Substitutions in a minibinder against ubiquitin-related modifier 1

Target, fungal ubiquitin-related modifier 1: MGSHMTGENGQLALLDITVEFTGGLEMLFSNQRKHKISLPSLDITGAPSNIAYLIKYLCQNLMKDERKELFVLDDSVRPGILVLINDADWELEGEEQYRIQQNDNILFVSTLHGG

Starting binder, 94 residues: SLKKLARLVKIELHLAIYAEAQKILEKAVEEIKKSDDPEELYDYFVEEFEEAGEEIFEEFIKKFDSEEIKEMIEKEKPRWQKWFRYLVKKIINQ

Predicted structure:
């Protein structure tokens, strides 16, 4: 079973994705808009990683600022943040439950003009 | 399309609500720092935001007359209110 399934998609469990932050959110993430990350393909329960897991991952691994309320509320993005999955509003893709795919681009936009 | 319009309306709603939240929070920072009883000011500022926000929500519901927009607002309203309460408590506890 295992060894013969070692092609390009063997047992590796990482997804290569791009996460972007705009509208002032980049200040919470090292003042960097674009982040290329290797996300575990399964969450801590062994379920496929979705946007809910990505949000936790970002808070735990990329955000150093203690003010998590500027990004999250109740385990999801706070009000005033839009989420785009490959340029589509996440409402069209299942929101927190969208299963992340290889090469996805996830954009978090604060609709608050931070300037 | 209706989906593009709903997204634009959502952006405009967020901008309007945040502008009100920012004005109220700026007053809250100043008055809470000067108060001998900041806990009494918590309810005052929360109520001010809820009233201003409700007016904005009703304007958007009336202007666009859409079940999709009404449903969005019903989902968003309690999250905005919870977020604002959290921020006022942080100001009081600083």

The binder meets the target with helices 1 and 3. Helix 1 lies across target strand residue L82, reaching helical E91 and L92 and loop residues G80 and T111 to H113. Helix 3 covers the target loop from L73 to G80 and sets lysines against target E69, D74 and E95. All structures and binding outcomes here are computed from modelled interfaces, not measured. Below, residues belong to the binder unless marked as the target's.

Step 1. K75→I replaces a helix 3 lysine that forms a salt bridge with target E95. With this substitution, the binder likely ranks below the starting design. The variant has no reliable placement, so the reason is an inference: isoleucine cannot pair with the carboxylate. K75 stays.

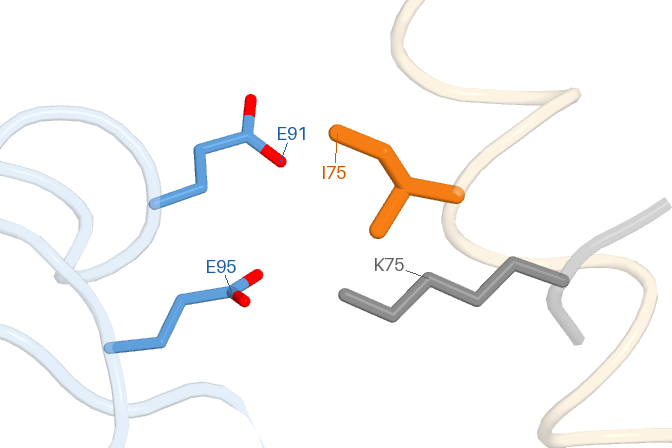
K75→I near target E91 and E95, with the old side chain gray, the new one orange and target residues blue. Here and below, any dashes link polar atoms that lie close in one sampled model; the text follows the consensus of the predictions, so the two can differ.

Step 2. L15→Y changes a helix 1 leucine that rests against target H113. The predicted interaction is essentially unaffected. The tyrosine only grazes target T111, and W83 loses contact with target R78. The larger ring seems to find nothing useful to grip, and L15 stays.

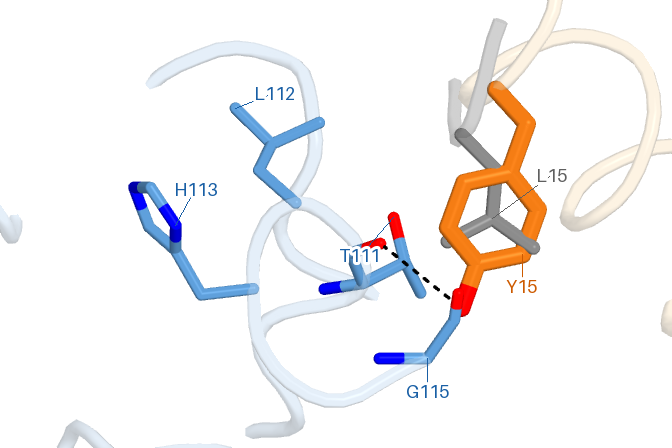
L15→Y with target T111, L112, H113 and G115.

Step 3. W80→F and K82→H come together in helix 3, where W80 covers target P79 and G80, and K82 touches target L73 and pairs with target D74. The variant is expected to bind more loosely. Its position is uncertain; the smaller ring, the loss of a dependable positive charge, or both could be responsible. Neither substitution is kept.

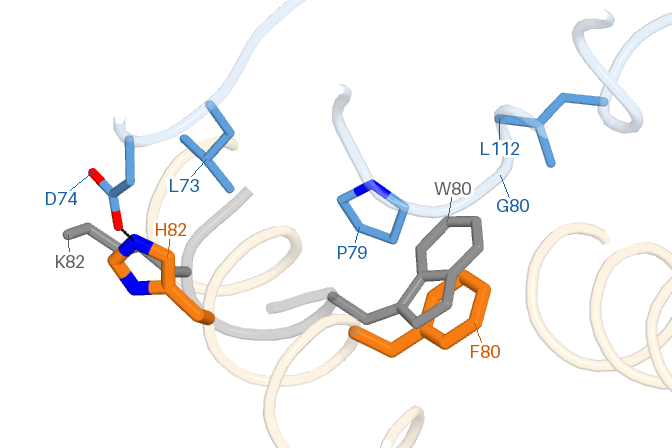
W80→F and K82→H with target L73, D74, P79, G80 and L112.

Step 4. I11→T alters a helix 1 residue lying against target L82. The substitution is predicted to be detrimental to binding. No dependable pose emerges, but a smaller, polar side chain plausibly makes a poorer partner for leucine. I11 stays.

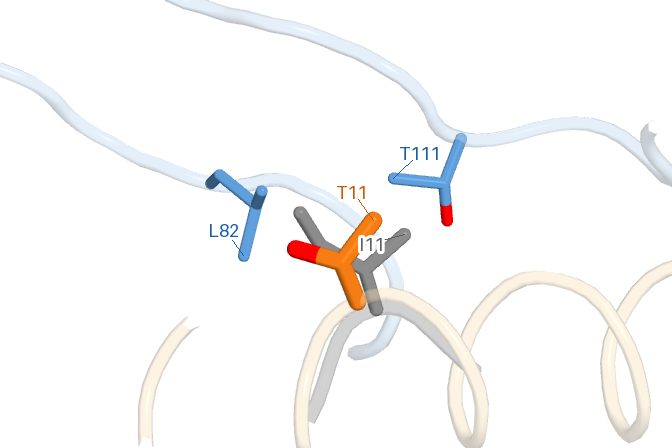
I11→T with target L82 and T111.

Step 5. A6→F enlarges a helix 1 residue that has no steady target contact. With it, the binder likely ranks above the starting design. The ring lies against target E91, probably covering surface that alanine cannot reach. Elsewhere, R79 gains packing and a backbone hydrogen bond with target L73, while W83 leaves target R78. This becomes the best design so far.

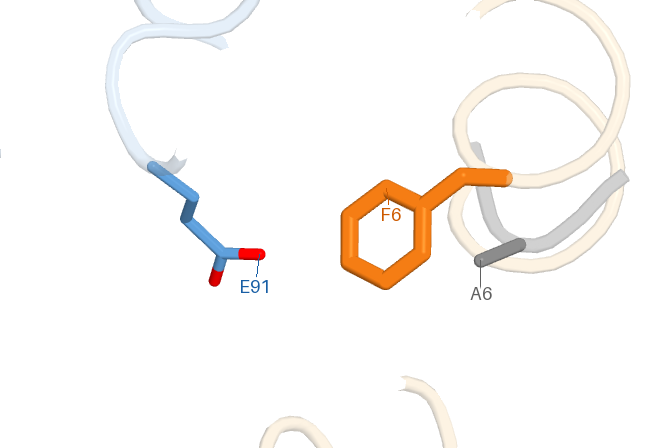
A6→F with target E91.

Step 6. K10→L, L15→Y and K82→V are combined. K10 in helix 1 touches target L82 and forms salt bridges with target D89 and E91; L15 brushes target T111; K82 contacts target L73 and pairs with target D74. The predicted interaction suffers greatly. The new contacts cannot be read with confidence. Removing lysines from acidic partners is a likely cause, though no single substitution is isolated. All are dropped.

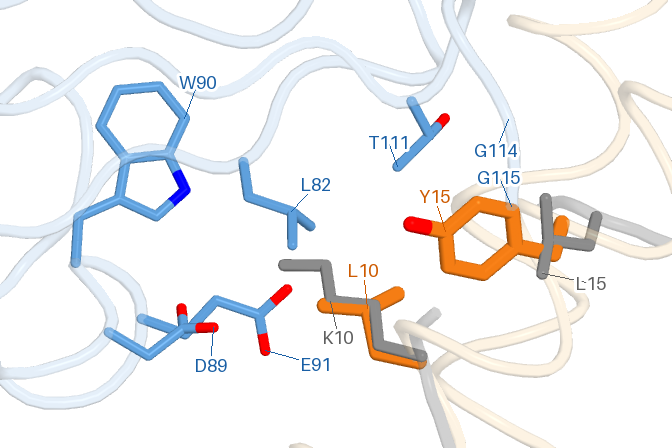
K10→L and L15→Y with target residues including L82, D89, E91 and T111.

Step 7. H14→L replaces a helix 1 histidine that sits on target G80 and hydrogen-bonds to target T111. The variant is expected to bind far more loosely. It finds no convincing pose. Branched leucine offers neither the hydrogen bond nor a flat face for the backbone exposed at glycine, which may explain the loss. H14 stays.

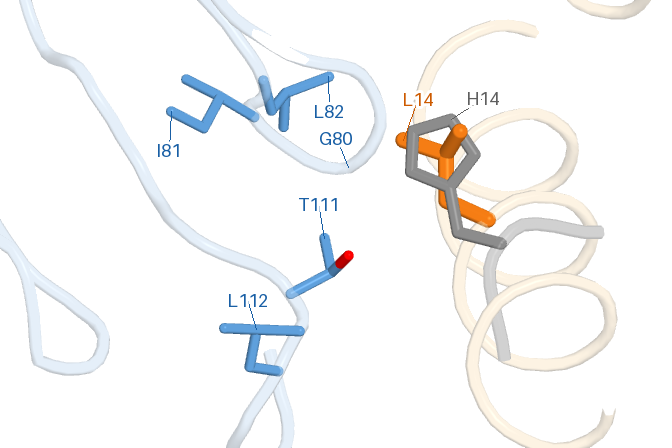
H14→L with target G80, I81, L82, T111 and L112.

Step 8. H14→M changes the same partner of target G80 and T111. It is predicted to be detrimental to binding. Methionine reaches target G80, L82 and T111 but makes no hydrogen bond, and the extra packing of a flexible chain apparently does not make up for the histidine. It is not kept.

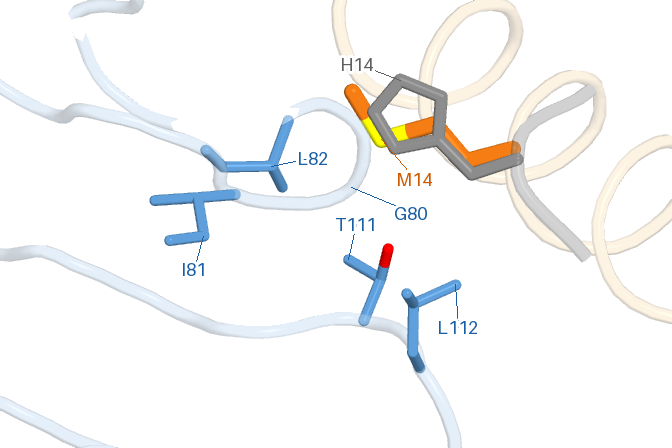
H14→M with target G80, I81, L82, T111 and L112.

Step 9. R7→H replaces a helix 1 arginine lying on target L84. With it, the binder likely ranks far below the best design so far. Histidine touches target L82 and L84 and hydrogen-bonds to target D89, but H14 loses its bond to target T111, and R79 lets go of target L73. Fitting the short, rigid ring here may unsettle the wider interface. R7 stays.

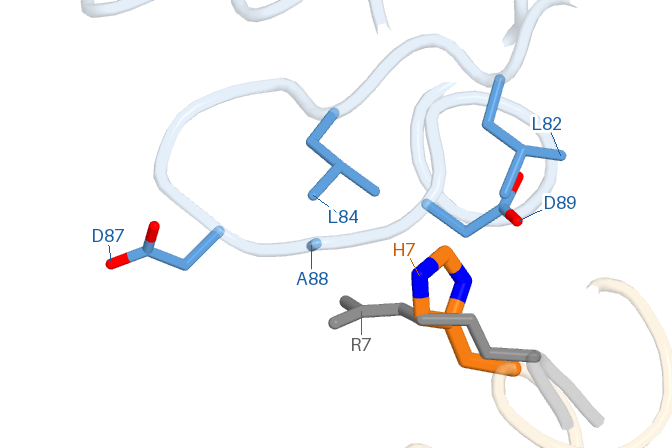
R7→H with target L82, L84, D87, A88 and D89.

Step 10. R7→K keeps the charge at this contact with target L84. The predicted interaction is about the same. Lysine hydrogen-bonds to the backbone of target D87 in place of that packing, apparently an even trade. It is not carried forward.

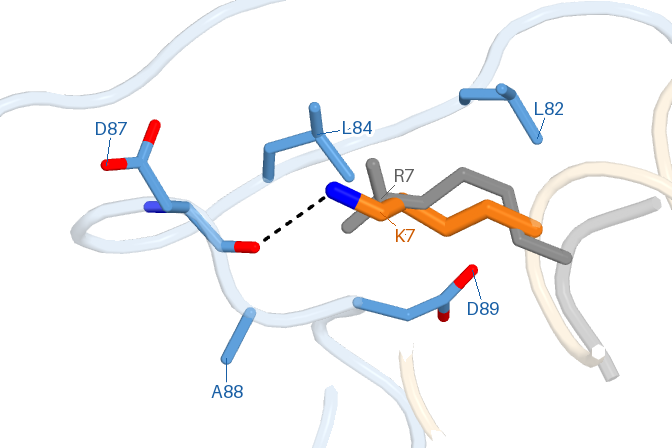
R7→K with target L82, L84, D87, A88 and D89.

Step 11. F64→Y adds a hydroxyl to a loop residue without steady target contact. Once it is adopted, the binder is expected to bind more tightly. Tyrosine makes no steady contact either, so the interface does not explain the gain. Y64 joins F6 in the best design so far.

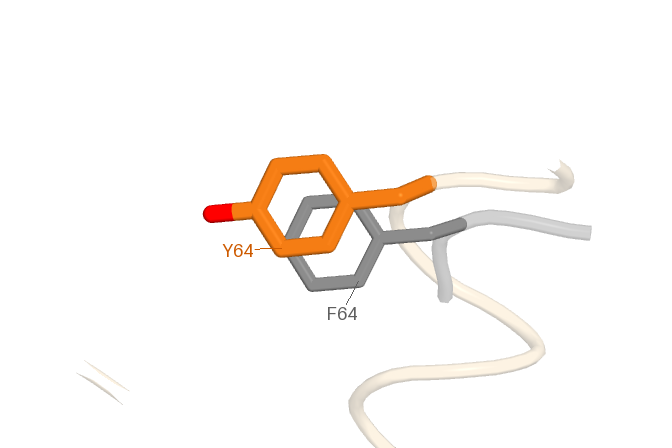
F64→Y, with no target residue close enough to be drawn.

Step 12. W80→Y changes the ring covering target P79 and G80. It is predicted to be strongly detrimental to binding. Tyrosine holds target P79 but not G80, and R79 loses its hydrogen bond to the backbone of target L73. The broad indole seems better able to span this proline and glycine surface. W80 stays.

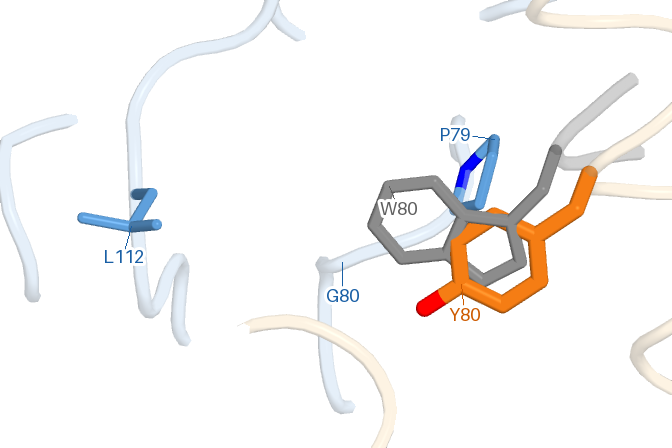
W80→Y with target P79, G80 and L112.

Step 13. K75→L replaces the lysine paired with target E95. With it, the binder likely ranks below the best design so far. Leucine only skims target E91 and E95, and the bond from R79 to the backbone of target L73 goes. As with isoleucine, a hydrocarbon appears ill suited to this acidic patch. K75 stays.

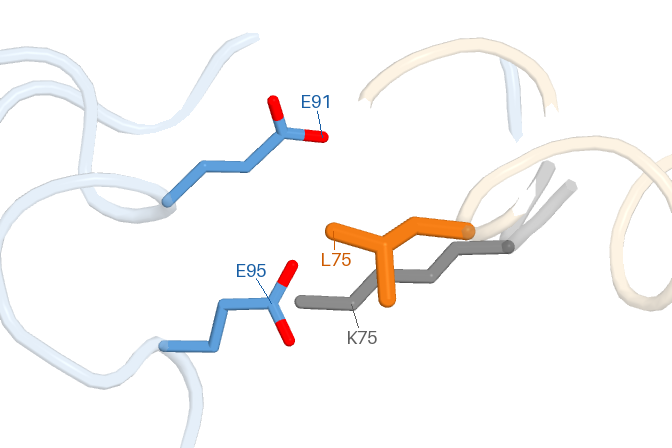
K75→L with target E91 and E95.

Step 14. H14→W, K75→N and W80→M change, respectively, the partners of target G80 and T111, target E95, and target P79 and G80. The predicted interaction suffers severely. There is no trustworthy pose, and the loss cannot be apportioned, although it agrees with earlier results at positions 75 and 80. None is kept.

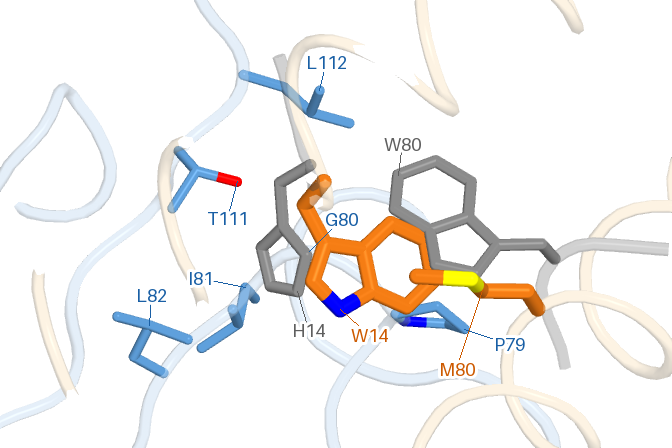
H14→W and W80→M with target residues including P79, G80, L82 and T111.

Step 15. K10→R, Y18→K and K82→Y come together. K10 engages target L82, D89 and E91; Y18 in helix 1 leans on target L112; K82 meets target L73 and D74. The variant is expected to bind much more loosely. Its placement is unresolved. Losing the charge opposite target D74 may contribute, but either helix 1 substitution could too. All are dropped.

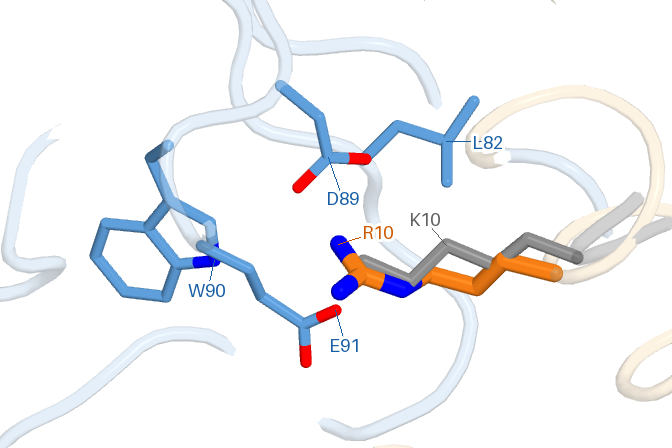
K10→R, with the variant laid onto the earlier design's pose, beside target L82, D89, W90 and E91.

Step 16. R7→I and H14→F are paired. R7 now touches target L84 and holds target D87 by a salt bridge and a backbone hydrogen bond; H14 rests on target G80 and T111, hydrogen-bonding to the latter. Together they are predicted to be beneficial for binding. I7 keeps the contact with target L84, and F14 covers target G80, L82 and T111. K10 gains packing against target D89, and E76 no longer sits near the like charge of target E91, though R79 loses its backbone bond with target L73. A flat ring and nonpolar packing may outweigh the lost polar bonds, but neither substitution can be credited alone. Both are carried forward.

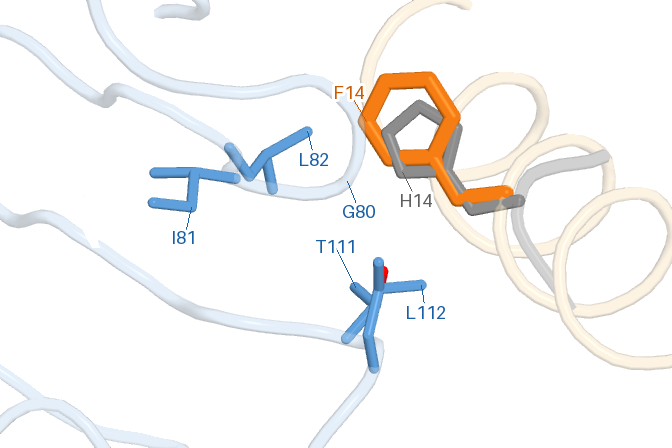
H14→F with target G80, I81, L82, T111 and L112.

Step 17. L41→V shortens a helix 2 residue with no steady target contact. With it, the binder likely ranks alongside the best design so far. Valine also stays off the target, and a new salt bridge from K75 to target E91 brings no evident gain. L41 stays.

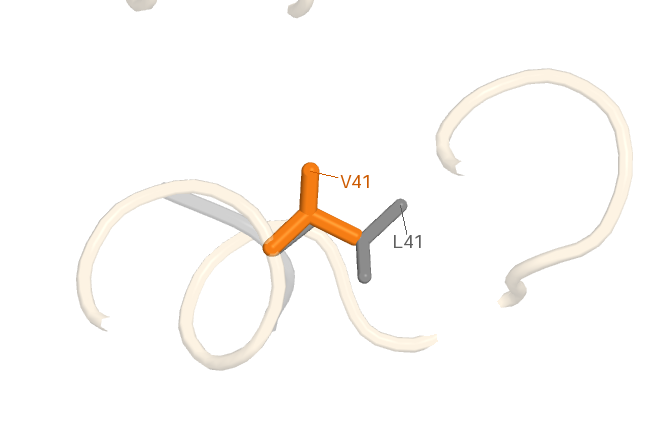
L41→V, with no target residue close enough to be drawn.

Step 18. L5→H and Y18→G in helix 1 accompany I61→Y in helix 2. Of the old residues, only Y18 has a steady contact, with target L112. The predicted interaction benefits. H5 and Y61 make no lasting contact, and G18 scarcely reaches target L112. Meanwhile, K75 adds a salt bridge with target E91, and W83 settles against target L73 and R78. Removing the bulk at position 18 might let helix 3 seat better, but the effects are not separated. All three are kept.

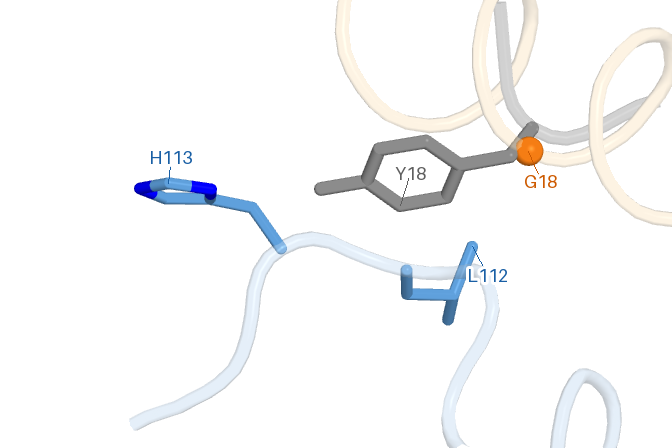
Y18→G with target L112 and H113.

The best design overall carries L5→H, A6→F, R7→I, H14→F, Y18→G, I61→Y and F64→Y. It is predicted to bind far better than the start, with a confidently modelled interface.

Final binder: SLKKHFILVKIELFLAIGAEAQKILEKAVEEIKKSDDPEELYDYFVEEFEEAGEEIFEEFYKKYDSEEIKEMIEKEKPRWQKWFRYLVKKIINQ

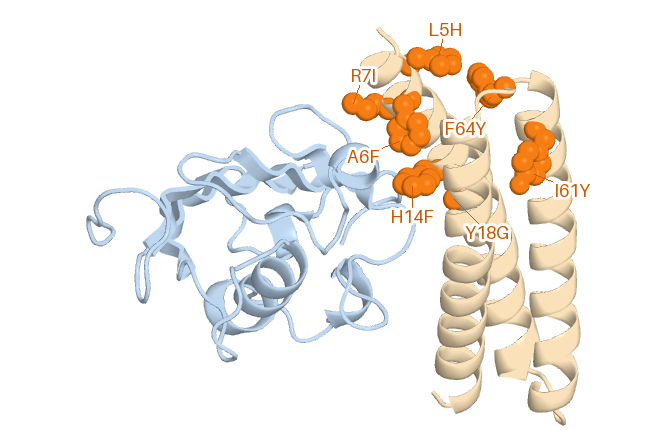
The final complex, with the target pale blue, the binder pale orange and side chains that differ from the start as orange spheres.

Against this target, the predictions favor a nonpolar center flanked by positive charge. On helix 1, that means F6 against target D89, E91 and L92, aliphatic I7 and I11 on target L84 and L82, and a flat ring at position 14 over target G80 and T111, with phenylalanine supported only in company with I7. On helix 3, they favor tryptophan at position 80 across target P79 and G80. R79, W83 and Y86 extend the contact along the target loop to target E69, though they are never varied.

Around this center, the favored design pairs K10 with target D89 and E91, K75 with target E91 and E95, K82 with target D74, and K90 with target E69. The evidence is clearest for K75, since K10 and K82 change only in combinations and K90 is untested. Position 18 needs no large side chain in the final setting, and tyrosine at 64 is favored for reasons the contacts do not show. The predictions argue against hydrocarbon side chains at 75, a smaller ring at 80, threonine at 11, histidine at 7, and leucine or methionine at 14.